# Fitting a minibinder to a sortase surface

The surface covered by the binder spans strands, loops and a helical stretch of the target, a sortase from Eubacteriales. It mixes nonpolar side chains with charged ones.

Target sequence: MTSYKGKNDYLSIPSIGLALPVMQQWSYPGLKIAPGRYSGSLYTDDLVIAGHNYARHFSPLTQLTVGTEVLFVDMNDNTWHYAVSDTEVLQPTQIEEMAVKTPENNWDLTLFTCTTTGQARYALRCVRTDE

Starting design, a 63-residue helical minibinder: MSEEEYEELFEDMIGEGFAKAKDPEELLEYYLEFLEILKEKGFEKMYEELLMAYEIWKDFLER

This is the structural model for those sequences.
């Protein structure tokens, strides 16, 4: 079986028992399978991950509060530690604006819900804590 | 059942299987059952999509 190549990164939010593979590149069809990297990277502190609003994907993000621990494990098994710093309810047209980090922003990781039809509803901003 | 009805079951299985699975083995069992059905019916596109999902999740759950 070669439908994938190597390990995927993964995302863990222990407080709600969420653990998911993160695909190296997001796509609308791929959201049916797993969250994926929308833009940015760990190293530039602007990583943005899209995930479907399925119950075991990103629908539960609405339960999280500021300070909640979020873990990202990269393909080399390095764990990057984050904490939720803000939450946003999104309009469908706000995806591109939401994903752009500006000097006024303090987030290092953003998770957002997106359906296979391109509707975004919720974003979770996180700051890195293990530096 | 028609192909369209199986497409609805495929979408429901993704959401329902994720929502109802109590452990990793049950999730993979849902995938395997539906893979056999899709193969028997000859729905090649759906079969390939579900097989990819199964392989990704199997690898993840075995880590």
């Amino acid at each position: 079986m070669t439908s994938y190549k190597g390990k995927n990164d993964y995302l863990s939010i222990p407080s709600i028992g969420l653990a998911l593979p993160v695909m190296q590149q997001w796509s609308y069809p791929g959201l049916k399978i797993a969250p994926g990297r929308y833009s940015g990277s760990l190293y530039t502190d602007d990583l943005v991950i899209a995930g479907h609003n399925y119950a075991r994907h990103f629908s539960p993000l609405t339960q999280l509060t500021v300070g909640t621990e979020v873990l990202f494990v990269d393909m080399n098994d390095n764990t990057w530690h984050y904490a939720v710093s803000d939450t946003e309810v999104l309009q469908p047209t706000q995806i591109e604006e939401m994903a752009v980090k500006t000097p006024e922003n303090n987030w290092d990781l953003t998770l957002f819900t997106c359906t296979t039809t391109g509707q975004a509803r919720y974003a979770l901003r996180c700051v890195r804590t293990d530096e | 059942m028609s192909e369209e009805e199986y497409e609805e079951l495929f979408e429901d299985m993704i959401g329902e299987g994720f929502a109802k699975a109590k452990d990793p083995e049950e999730l993979l069992e849902y995938y395997l059952e539906f893979l056999e059905i899709l193969k028997e019916k000859g729905f090649e596109k759906m079969y390939e999509e579900l097989l990819m999902a199964y392989e990704i999740w199997k690898d993840f759950l075995e880590r």

All structures here are computed, and the effects on binding are predicted from those structures rather than measured. Each trial is made from the best design so far and compared with it. Residues belong to the binder unless marked as the target's.

## The binder's helices

Q: In trial 1, what does aspartate in place of Glu11 do to binding?

A: It leaves predicted binding about unchanged. This helix 1 side chain gets shorter but keeps its charge. Neither version can be placed reliably on the target, and the starting design stays.

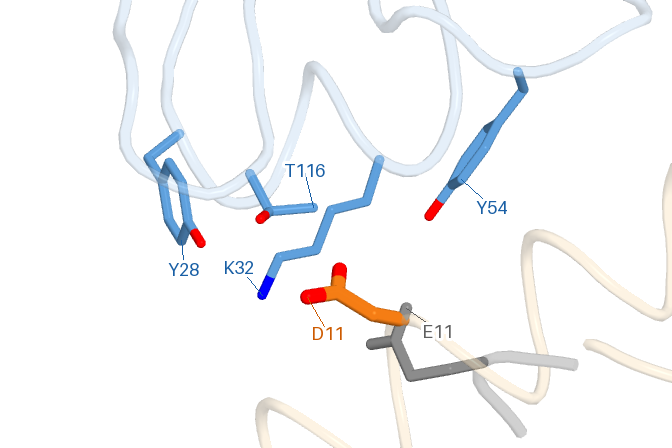
Aspartate (orange) in place of Glu11 (gray), with target residues including Lys32 and Tyr54 in blue. The close-ups each come from a single predicted structure, whose polar contacts are dashed; the text goes by what most predictions agree on, which may be fewer bonds.

Q: Trial 2 puts glutamine in place of Tyr6, histidine in place of Phe18, tyrosine in place of Glu49 and valine in place of Ile56. Is binding unchanged?

A: No, predicted binding goes up, and all four mutations are kept. The binder now has a defined position. On helix 3, Tyr49 rests against target Pro29, and Val56 against target Pro21 and Ile33, while Gln6 and His18 on helix 1 find no steady partner. The nonpolar contacts may help, but no mutation is tested alone.

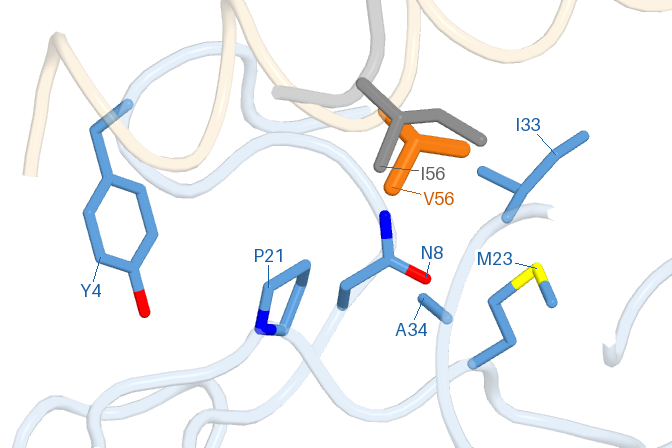
Valine in place of Ile56, with target Pro21, Met23 and Ile33.

Q: If aspartate in place of Glu29 is the only difference, as in trial 3, does binding remain the same?

A: No, it is predicted to decrease. Neither version of this helix 2 residue steadily touches the target, yet the binder shifts, and Glu11 and Asp12 lose salt bridges to target Arg56. The contacts do not explain why.

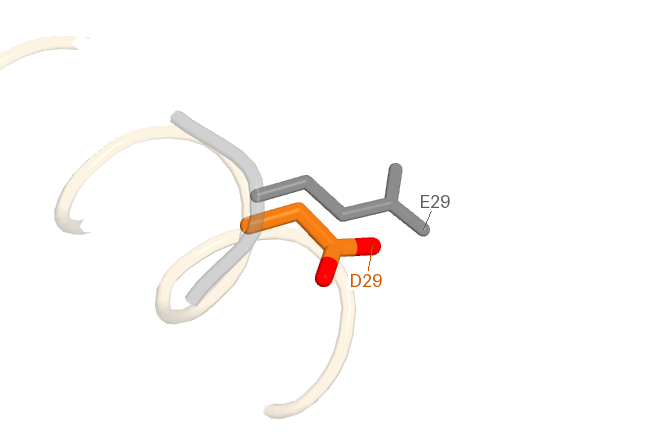
Aspartate in place of Glu29, with the old binder laid onto the new pose and no target residue nearby.

## Helix 3 and the charged contacts

Q: Trial 4 has lysine in place of Phe60 and tyrosine in place of Arg63. Is binding stronger or weaker?

A: Weaker, by prediction. Phe60 on helix 3 normally covers target Tyr10, Ala19, Leu20 and Pro21. The terminal Arg63 lies against target Tyr10, hydrogen-bonds to the backbone of target Asn8 and Asp74, and pairs with target Asp77. The variant has no reliable placement, plausibly because lysine brings charge to a greasy patch and tyrosine cannot form the salt bridge.

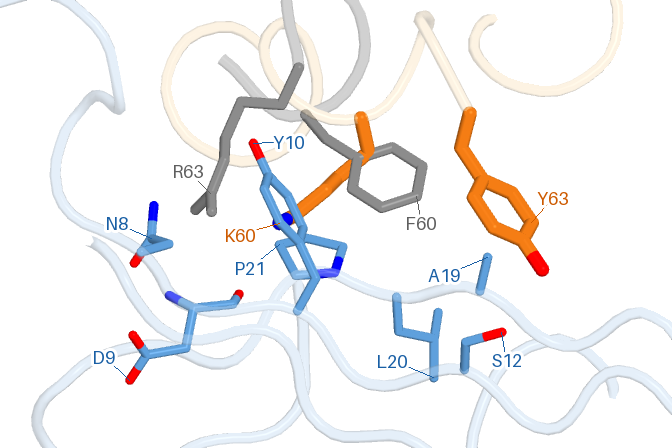
Lysine in place of Phe60 and tyrosine in place of Arg63, laid onto the earlier pose, with target Tyr10, Leu20 and Pro21.

Q: How does aspartate in place of Glu7 affect binding in trial 5?

A: Predicted binding stays about the same. The shorter helix 1 residue still touches target Lys32 and adds a salt bridge to it, though exposed ion pairs often contribute little. The mutation is not kept.

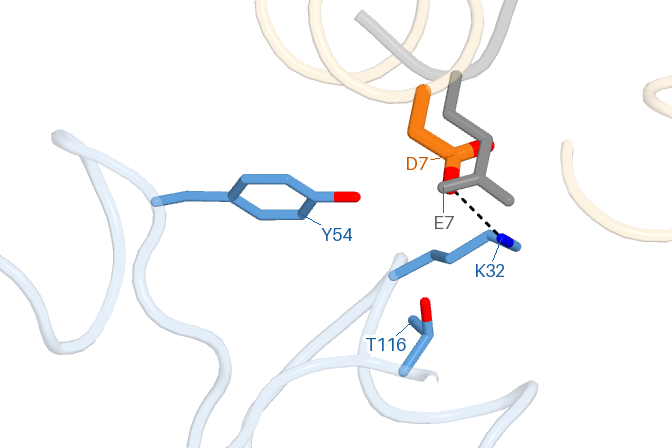
Aspartate in place of Glu7, with target Lys32, Tyr54 and Thr116.

Q: Does trial 6, with lysine in place of both Glu11 and Arg63, leave binding unchanged?

A: No, computed binding goes down, and the binder's position becomes uncertain. Glu11 touches target Tyr54 and pairs with target Arg56, which lysine could repel. Lys63 stays positive but lacks arginine's broad hydrogen-bonding head.

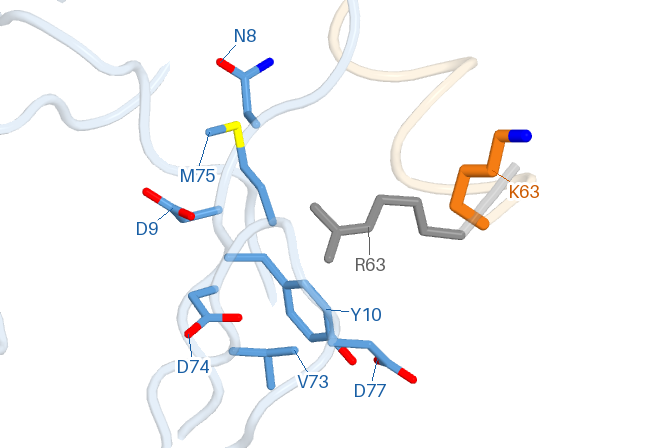
Lysine in place of Arg63, with target Asn8, Asp74 and Asp77.

Q: Trial 7 puts methionine in place of Glu11, aspartate in place of Glu16, glycine in place of Ala53 and aspartate in place of Arg63. Does binding remain the same?

A: No, it is expected to decrease, with no clear docking. Methionine cannot pair with target Arg56, which Glu16 only grazes. Glycine removes the methyl group facing target Ile33, and Asp63 could repel target Asp77. Any of these may matter.

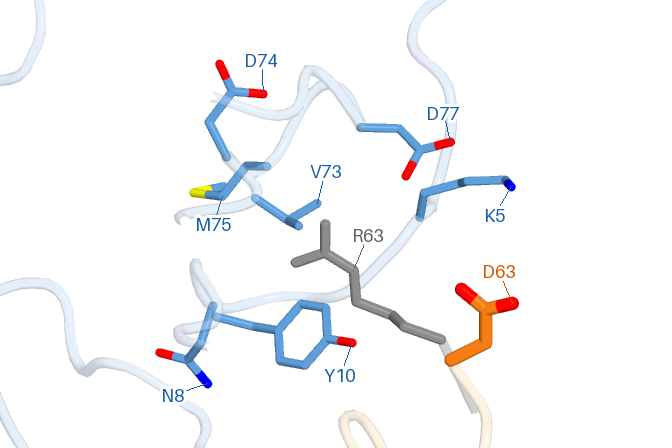
Aspartate in place of Arg63, with target Tyr10, Asp74 and Asp77.

Q: Which word fits binding with arginine in place of Tyr49 in trial 8: stronger or weaker?

A: Weaker, as modelled. Tyrosine sits against target Pro29, whereas arginine only brushes it, suggesting that proline prefers an aromatic neighbour. Helix 1 also trades its salt bridges to target Arg56 for other contacts.

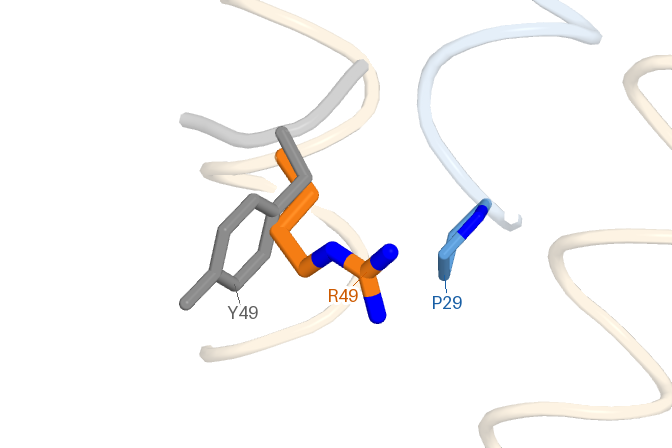
Arginine in place of Tyr49, with target Pro29 and the old binder laid onto the new pose.

Q: In trial 9, what do glutamate in place of Gly15 and tryptophan in place of Ala53 do to binding?

A: They impair predicted binding and leave the placement unresolved. Gly15 on helix 1 skims target Arg56, and Ala53 meets target Ile33. Both replacements are much larger, so crowding is a plausible cause.

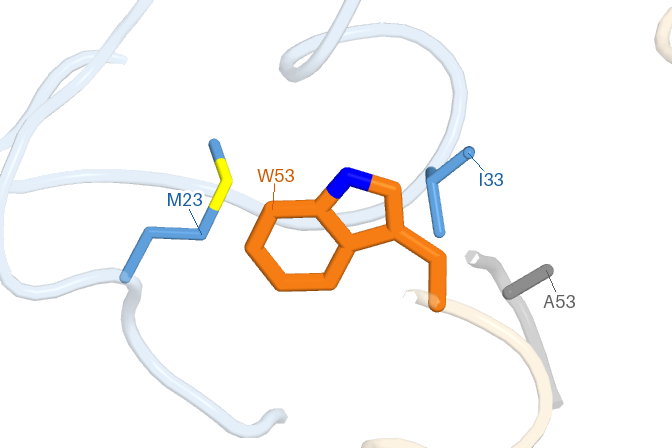
Tryptophan in place of Ala53, with target Met23 and Ile33.

Q: Trial 10 has isoleucine in place of Met52, threonine in place of Asp59, and valine in place of both Trp57 and Phe60. Is binding unchanged?

A: No, predicted binding falls sharply, and no dependable pose emerges. Met52 touches target Ile33, while Asp59 only grazes the target. Trp57 covers target Leu20 and Pro21 alongside Phe60 and hydrogen-bonds to the backbone of target Ile33. Small valines probably cannot replace these rings, though the four effects are not separated.

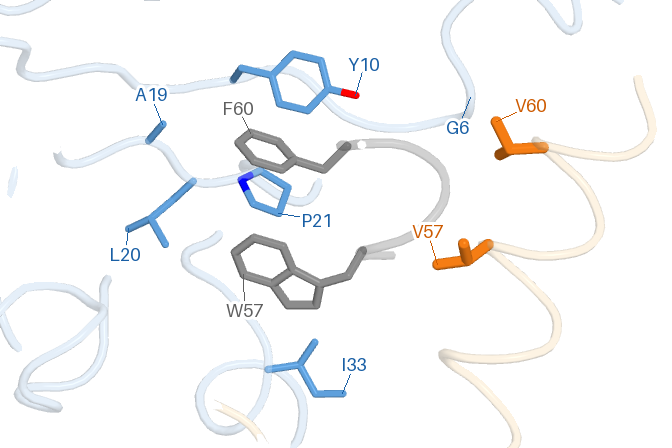
Valine in place of Trp57 and Phe60, laid onto the earlier pose, with target Leu20, Pro21 and Ile33.

Q: With asparagine in place of Lys41 and glutamate in place of Tyr49, does binding remain the same in trial 11?

A: No, it is predicted to decrease, and the docking becomes unclear. Lys41 on helix 2 has no steady target partner, so losing the ring against target Pro29 seems the likelier cause.

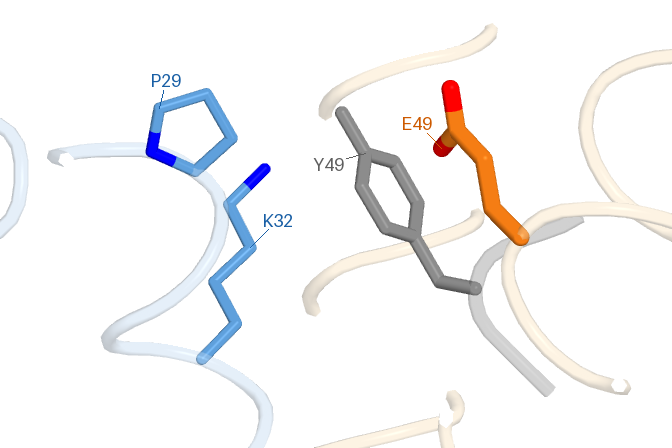
Glutamate in place of Tyr49, with target Pro29 and Lys32.

Q: Is binding stronger or weaker in trial 12, with serine in place of Gly15 and valine in place of Arg63?

A: Weaker, by prediction, with no settled position. Serine adds a little bulk near target Arg56, and valine's side chain can supply neither arginine's hydrogen bonds nor its salt bridge. Trial 2 still provides the best design so far.

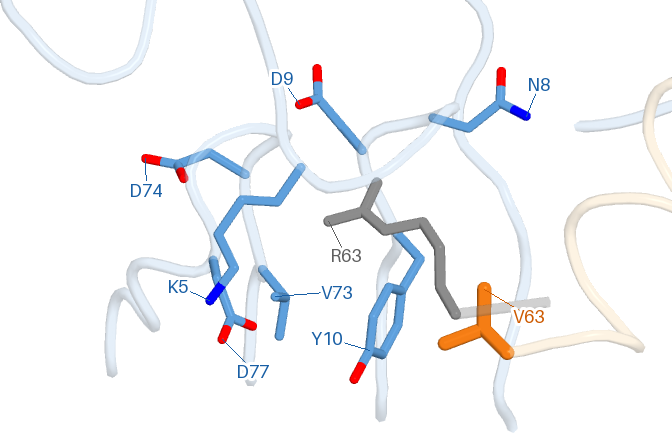
Valine in place of Arg63, with target Asn8, Asp74 and Asp77.

## Helix 1 and positions behind the interface

Q: In trial 13, what do phenylalanine in place of Tyr31 and alanine in place of Leu50 do to binding?

A: They enhance predicted binding and are carried forward. These positions on helices 2 and 3 make no steady target contact before or after, so the effect may come through the binder's own packing. Glu11, Ile14 and His18 now engage target Lys32. The salt bridges to target Arg56 disappear, so their loss alone is unlikely to explain trials 3 and 8.

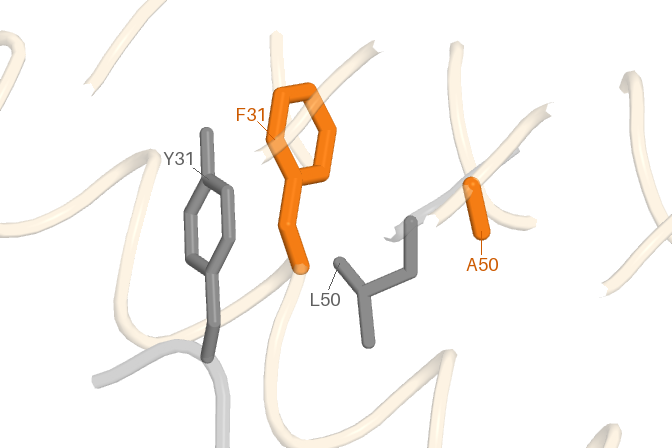
Phenylalanine in place of Tyr31 and alanine in place of Leu50, with no target residue nearby.

Q: Do arginine in place of Ala19 and serine in place of Ala53 leave binding unchanged in trial 14?

A: No, modelled binding drops steeply. Arg19 loses alanine's light touch on target Arg56, perhaps through charge repulsion. Ser53 still meets target Ile33, but its hydroxyl may suit that nonpolar side chain poorly.

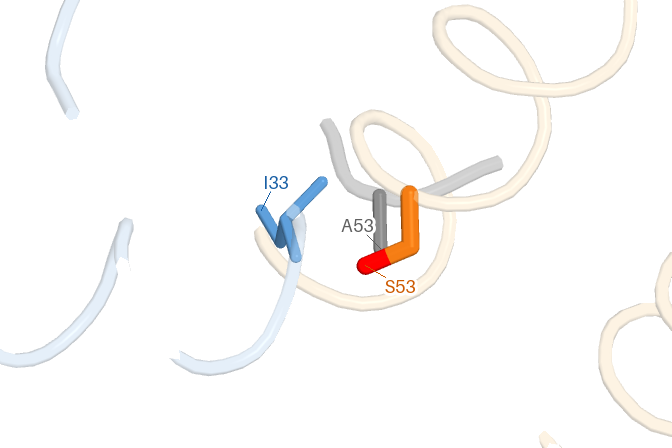
Serine in place of Ala53, with target Ile33.

Q: If alanine in place of Gly17 is the only difference, as in trial 15, does binding remain the same?

A: No, it is predicted to increase, and alanine is kept. Neither residue steadily contacts the target, but alanine favors helices and may stabilize helix 1. Nearby, Ala19 gains a backbone hydrogen bond to target Arg56.

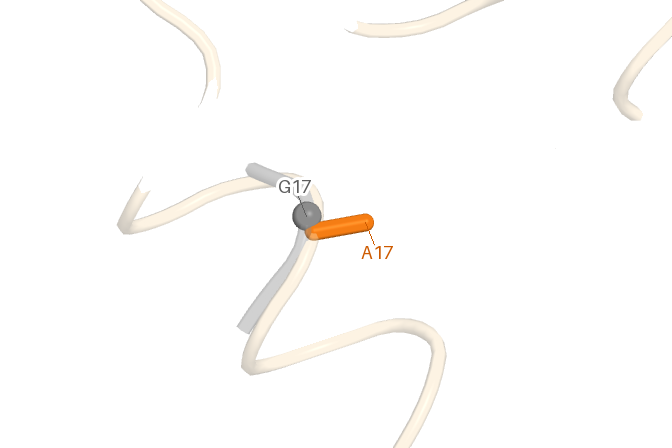
Alanine in place of Gly17, with no target residue nearby.

Q: Trial 16 puts phenylalanine in place of His18, glutamate in place of both Leu32 and Tyr49, and isoleucine in place of Val56. Is binding stronger or weaker?

A: Weaker, as computed, so none is kept. Phe18 trades a hydrogen bond to the target Lys32 backbone for packing against target Arg56 and His57, and Ile56 retains valine's partners. Glu49 loses target Pro29, while Glu32, away from the interface, may disturb the binder's fold.

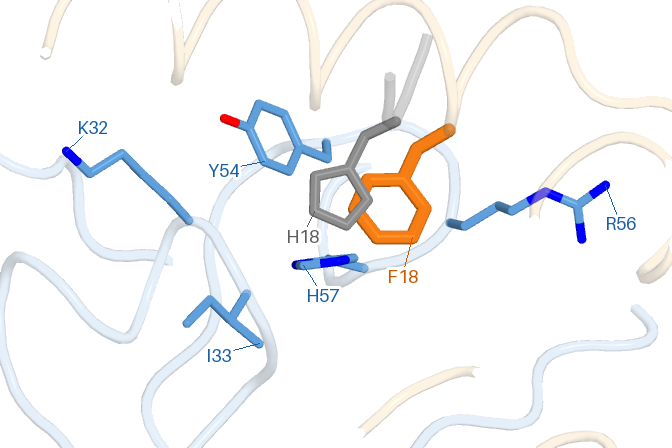
Phenylalanine in place of His18, with target Tyr54, Arg56 and His57.

Q: In trial 17, what do aspartate in place of Glu11 and phenylalanine in place of His18 do to binding?

A: They greatly enhance predicted binding, and both are kept. Asp11 turns a simple contact with target Lys32 into a salt bridge, and Phe18 spreads across target Tyr54, Arg56 and His57. Neither earns sole credit. Both appear in earlier trials without a gain, suggesting that the surrounding sequence matters.

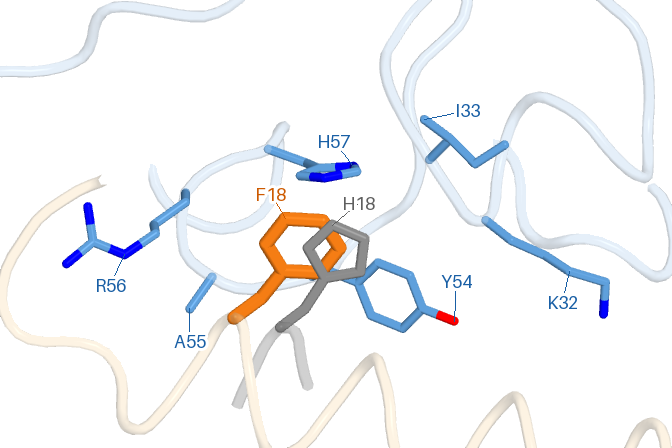
Phenylalanine in place of His18, with target Lys32, Tyr54, Arg56 and His57.

Q: Do histidine in place of Phe18 and alanine in place of Leu35 leave binding unchanged in trial 18?

A: No, predicted binding goes far down, and both are dropped. His18 keeps phenylalanine's partners and adds hydrogen bonds to target His57 and the target Lys32 backbone, but Asp11 loses its salt bridge. Position 35 on helix 2 has no steady target contact either way. Burying a polar ring or hollowing the binder's core could each be responsible.

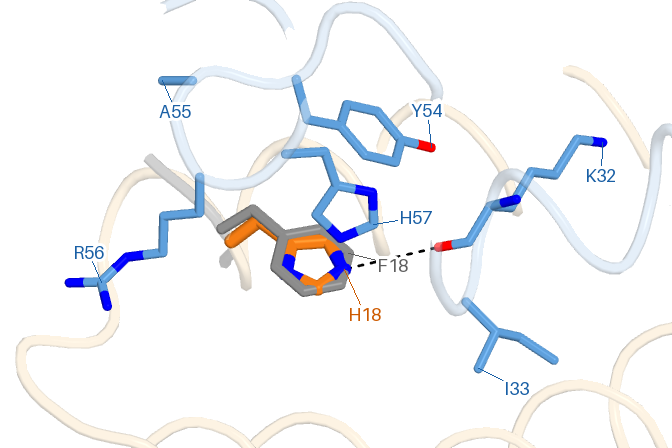
Histidine in place of Phe18, with target Lys32, Tyr54 and His57.

## The whole interface

The overall best design comes from trial 17 and is predicted to bind far better than the start. It carries Gln6, Asp11, Ala17, Phe31, Tyr49, Ala50 and Val56, with the original Phe18 restored.

Final sequence: MSEEEQEELFDDMIGEAFAKAKDPEELLEYFLEFLEILKEKGFEKMYEYALMAYEVWKDFLER

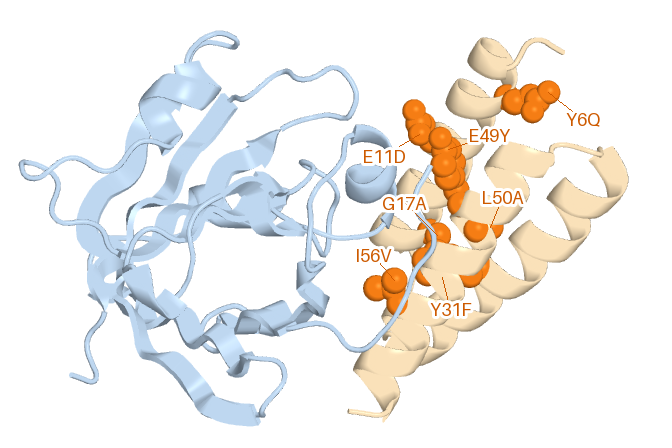
The final complex, with the target pale blue, the binder pale orange and side chains that differ from the start as orange spheres.

The predictions favor a largely nonpolar helix 3, with tyrosine at 49 against target Pro29, Met52, a small Ala53 and Val56 around target Ile33, and large aromatics at 57 and 60 over target Leu20 and Pro21. They also favor arginine at 63 beside target Asp77 and, on helix 1, a helix-forming Ala17, plus Asp11 near target Lys32 combined with Phe18 against the target's Tyr54 loop.

The changes to avoid, mostly inferred from combined mutations, are charge at 49 or 60, small residues at 57 and 60, a positive charge at 11 or 19, and replacement of Ala53, Arg63, Leu32 or Leu35.